Designing a nanobody against a rat mucin-like VWFC domain

The target is the VWFC domain of the intestinal mucin-like protein of Rattus norvegicus.

Target sequence: CGCVGPDNVPREFGEHFEFDCKDCVCLEGGSGIVCQPKKCARGNLTTCEEDGTYLVVEADPDDKCCNTTSCK

Starting nanobody (VHH): QVQLVESGGGLVQPGGSLRLSCAASGFTLEDYDMNWVRQPPGKGLEWVSGIKAKGNKKTYADSVEGRFTIIRDNDKKMVYLQMTSLKTEDTAVYYCARYIKTEHGGYLEHEGQGTQVTVSS

Predicted starting complex, target first:
């Protein structure tokens, strides 16, 4: 009465989990698992507004699936 | 870069028809089983339909069988969902998804923003 994910871990119907940098959910009624690419909380900057600054893109130390962005 | 872009949604009355489109790029569409999933307002995702890469076998959720038709066009890199006899309970955001196989089974992956279908009397 649940799903077994691509990581071979049992999940309950409606359970959300992360796999391979994707946000996944075990569908109700045994229809399987649906994932989408993880949306990162940081790393959304594409330009810097302040003159004389530039975009810095670095790996997020708290989340290996994501980058951080800042203007320096 | 894999992209799936859904379109064709809109407002329709019960009993009406609508065809959704899914434009695929960044991967070889013909190699993948393709699917539609939907998310009704305030509810979780629900599988709707699938079409196999080989043999073109089509499958449907019980709630839509006989009313919806999934169509694959590999030459145009498109997947469609032809919907007829629409009901208010078909109201949802519809996503196109590809099936990703792994050693331990697989999962459906959607990438796009989806397309809103609203069936309202």

The site includes the target's I33–P37 strand, nearby F19 and K22, and a loop carrying P6 and N8. Binder residues 108 and 110 pair with that strand through backbone hydrogen bonds. Numbering runs sequentially along each chain, not by an antibody scheme. All structures and binding effects here are computed rather than measured, and may be mistaken. Each variant is made from the best design so far, called the baseline.

1. Q: Binder L108 hydrogen-bonds to the backbone of target I33 and C35 and rests against V34. Is it true, as my colleague thinks, that L108M binds more poorly than the starting design?
A: No, it is predicted to bind more strongly, and becomes the baseline. Methionine keeps the same contacts, while binder W47 now reaches target S31. The flexible, unbranched side chain may let the surfaces settle together.

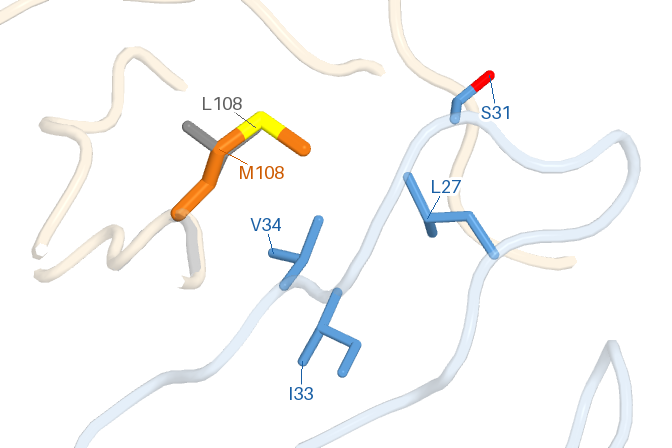
L108M beside target L27, S31, I33 and V34, with the old side chain gray, the new one orange and target residues blue. Here and below, any dashes link polar atoms that lie close in one sampled model; the text follows the consensus of the predictions, so the two can differ.

2. Q: Binder Y107 touches target P6, F19, K22, I33 and C35, M108 pairs with the strand, and E109 forms a salt bridge with target K22. Should Y107T, M108Y and E109D together be considered a downgrade?
A: Yes, a large predicted downgrade. No reliable binding arrangement emerges. Losing the well-connected Y107 ring is a plausible cause, but the three substitutions cannot be separated.

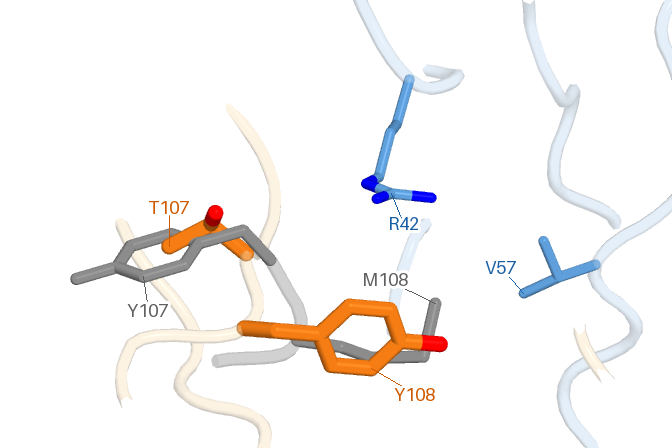
M108Y and Y107T with target R42 and V57, the old binder superimposed on the new pose.

3. Q: Binder T102 lies against target P6. Would T102W be expected to raise or lower binding?
A: Lower it, most likely. Tryptophan reaches target G5, P6 and I33, but binder H104, Y107 and E109 lose their packing against N8, P6 and K22, respectively. The bulky ring may crowd its neighbors out of position.

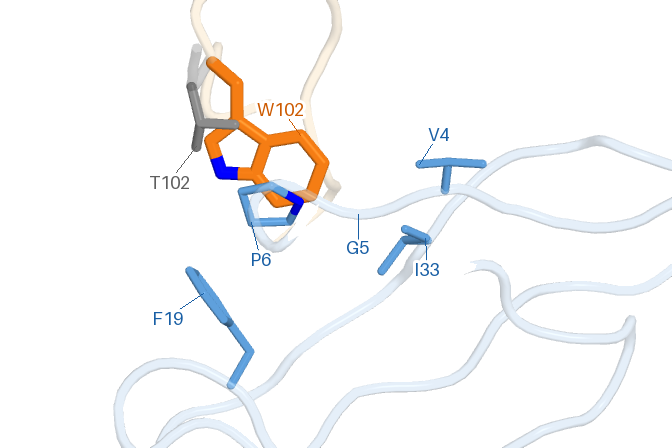
T102W among target V4, G5, P6, F19 and I33.

4. Q: Binder H104 contacts target P6 and N8, while M108 lies against V34. How do H104I and M108W together affect affinity?
A: Predicted affinity falls sharply. The binder cannot be placed with confidence. Tryptophan might be too large beside the strand, but losing the histidine could matter as much.

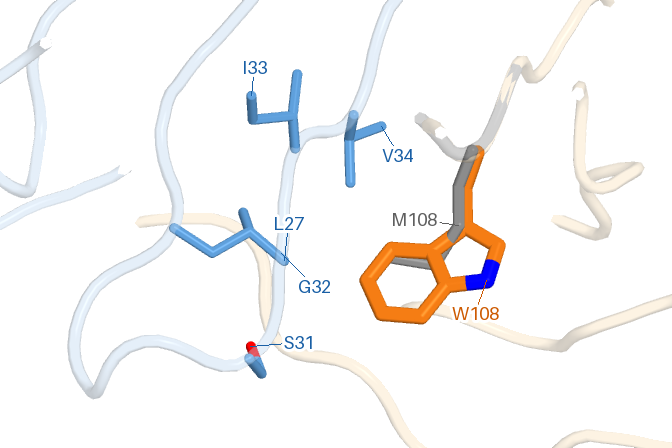
M108W beside target L27 and S31–V34.

5. Q: Binder K101 has no steady partner, T102 touches target P6, and M108 pairs with the strand. Does combining K101L, T102D and M108L improve binding?
A: No, the prediction is a severe regression, without a trustworthy complex to explain it. Restoring leucine undoes the earlier gain, but each substitution's share is unknown.

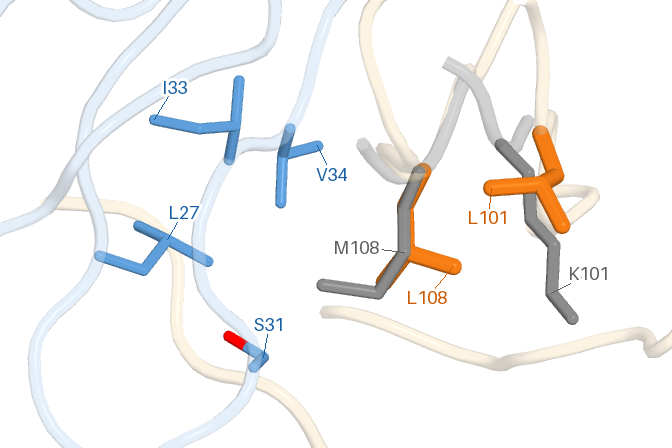
M108L and K101L with target L27, S31, I33 and V34.

6. Q: Binder T102 touches target P6, while H110 bonds to the backbone of target C35 and leans on Q36. My colleague expects T102H with H110F to bind more poorly than the baseline. Do you agree?
A: No, modelled binding is stronger, and both substitutions carry forward. H102 adds target F19, and F110 adds V34 while keeping the backbone bond. Broader hydrophobic contact may help, though neither substitution is tested alone.

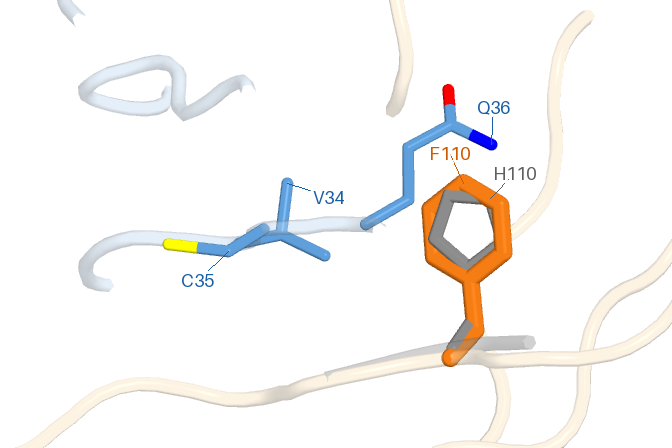
H110F beside target V34, C35 and Q36.

7. Q: Binder G105 only grazes target V4, G5 and P6. Should we consider G105V a downgrade?
A: No, it is predicted to be a lateral move, and the baseline stays. Valine settles against G5 and P6, but binder H104 loses target N8, so gain and loss may cancel.

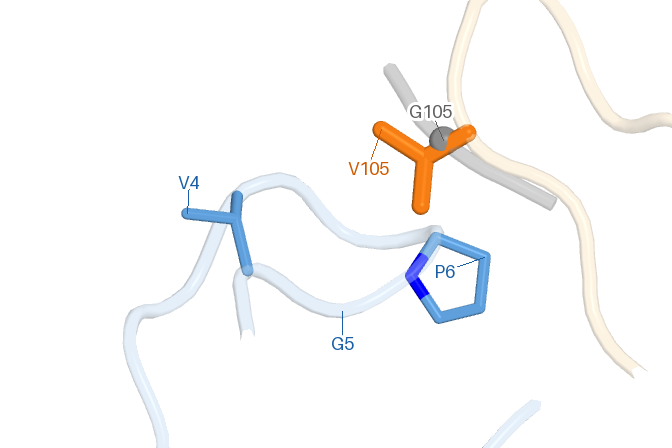
G105V beside target V4, G5 and P6.

8. Q: Binder H102 contacts target P6 and F19, and the F110 ring meets V34 and Q36. Would H102E with F110H raise or lower binding?
A: Neither; computed binding is about the same, so the baseline stands. The added F19 and V34 contacts both disappear, which means those contacts alone do not explain the gain in variant 6.

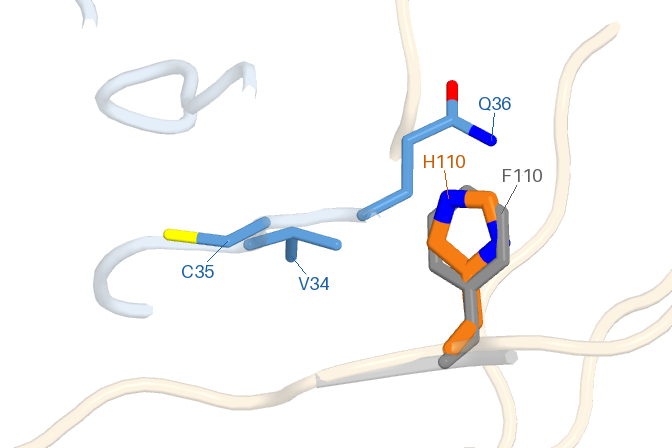
F110H beside target V34, C35 and Q36.

9. Q: Binder M108 pairs with the target strand, and E109 forms its salt bridge with target K22. What do M108L and E109Q do to affinity?
A: Predicted affinity decreases. Leucine keeps the strand contacts, but binder W47 loses target S31, mirroring variant 1. Neutral glutamine still touches K22 without the salt bridge. Either change could contribute.

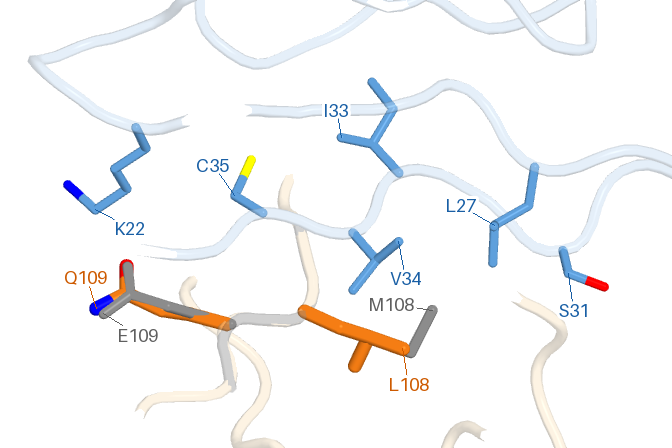
M108L and E109Q with target K22, L27, S31 and I33–C35.

10. Q: Binder G105 skims the target loop, while M108 and F110 both lie against target V34. Is the variant with G105L, M108R and F110T an improvement?
A: No, a predicted regression. L105 reaches target G5 and N8, R108 hydrogen-bonds to the S31 backbone, and T110 to Q36. However, binder H102, H104 and Y107 lose target F19, N8 and K22, respectively. The new polar bonds may not repay that lost packing.

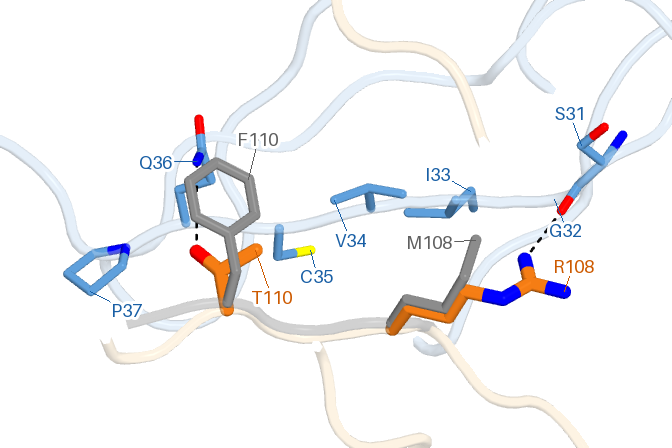
M108R and F110T along target S31–P37.

11. Q: Binder L29 and K57 make no lasting target contact, whereas E109 pairs with the charge of target K22. Is my colleague correct that L29F, K57E and E109L together weaken binding?
A: No, predicted binding is slightly stronger, and all three enter the baseline. L109 gives up the salt bridge but lies against target K22, C35 and Q36, and binder V37 gains target V34. Nonpolar packing may replace the charge pair, although the other two substitutions could contribute indirectly.

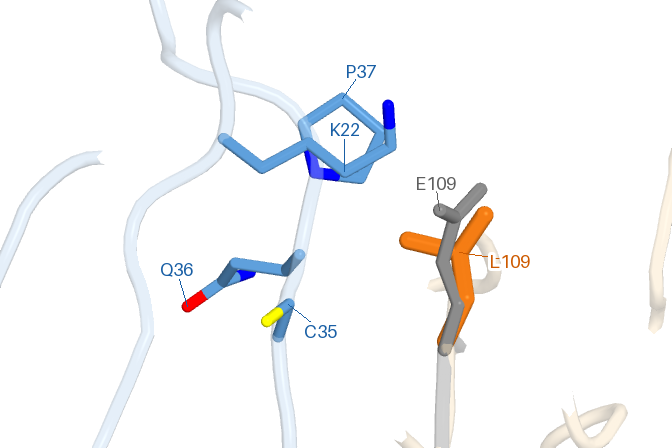
E109L beside target K22, C35, Q36 and P37.

12. Q: Binder G105 still just brushes target G5 and P6. Would G105R count as a downgrade?
A: No, it is essentially a lateral move in the prediction, and is not kept. Arginine contacts target V4 and G5 and hydrogen-bonds to N8. Perhaps offsetting this, binder H104 loses P6 and N8, and H102 loses a hydrogen bond it makes to the P6 backbone in the baseline.

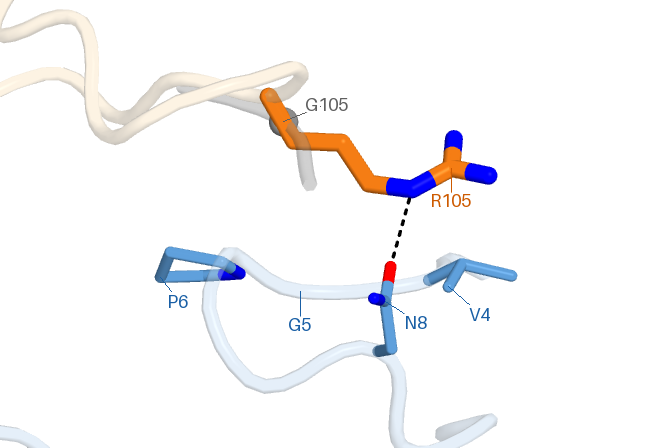
G105R among target V4, G5, P6 and N8.

13. Q: Binder Y107 spans target P6, F19, K22, I33 and C35, while M108 and F110 line the strand. Would Y107M, M108Y and F110N together raise or lower binding?
A: They are expected to lower it greatly. The strand pairing survives, and Y108 adds a hydrogen bond to the target S31 backbone. But M107 misses P6 and F19, N110 misses V34, and binder V37 and W47 lose their contacts. Backbone pairing apparently needs side-chain packing around it.

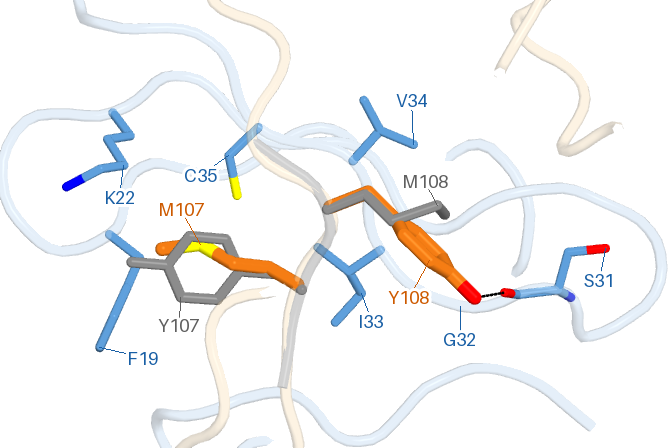
Y107M and M108Y with target F19, K22 and S31–C35.

14. Q: Binder L109 and F110 together cover target K22 and V34–Q36. How do L109I and F110Q affect affinity?
A: Computed affinity drops steeply, and no dependable pose remains. Branching near the backbone at 109 or losing the ring at 110 might disturb the fit, but the cause is unresolved.

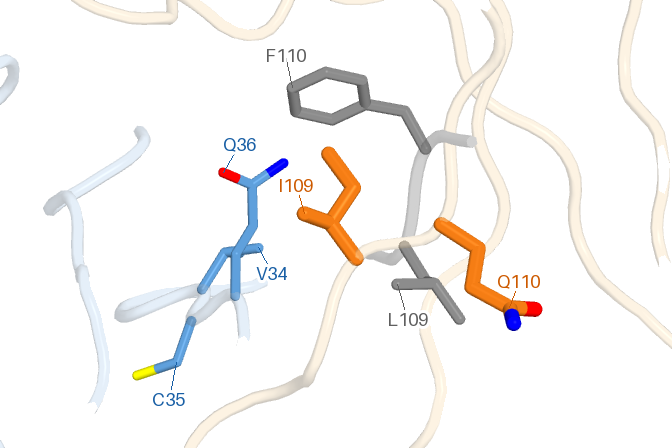
L109I and F110Q with target V34, C35 and Q36, the old binder superimposed on the new pose.

The best design is variant 11, carrying L29F, K57E, T102H, L108M, E109L and H110F. It is predicted to bind far better than the start, with moderate confidence in its modelled interface.

Final sequence: QVQLVESGGGLVQPGGSLRLSCAASGFTFEDYDMNWVRQPPGKGLEWVSGIKAKGNEKTYADSVEGRFTIIRDNDKKMVYLQMTSLKTEDTAVYYCARYIKHEHGGYMLFEGQGTQVTVSS

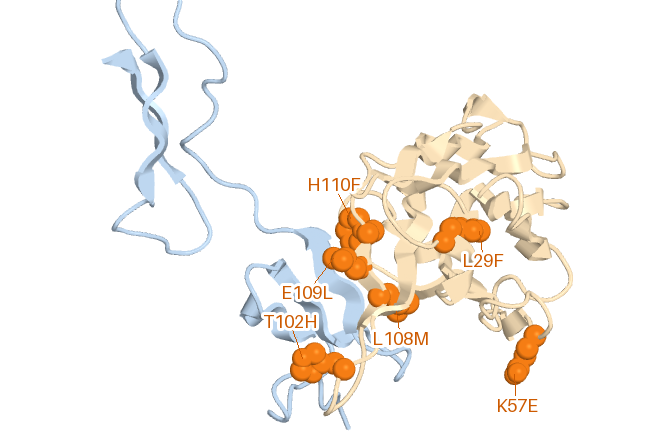
The final complex, with the target pale blue, the binder pale orange and side chains that differ from the start as orange spheres.

What does this target want? The predictions favor a binder whose residues 108 and 110 pair with the backbone of target I33 and C35, surrounded by largely nonpolar packing. That means tyrosine at 107 to span loop and strand, flexible methionine at 108, and leucine at 109, where a salt bridge appears optional. Position 110 favors a ring, phenylalanine or possibly histidine. Binder histidines 102 and 104 cover target P6, with support from V37 and L45 on target V34, W47 on S31, and E111 on P37.

Enlarging binder G105 brings no predicted gain. The predictions disfavor tryptophan at 102 and, with less certainty because these substitutions come in combinations, replacing Y107, putting aromatics or arginine at 108, or using nonaromatic polar side chains at 110.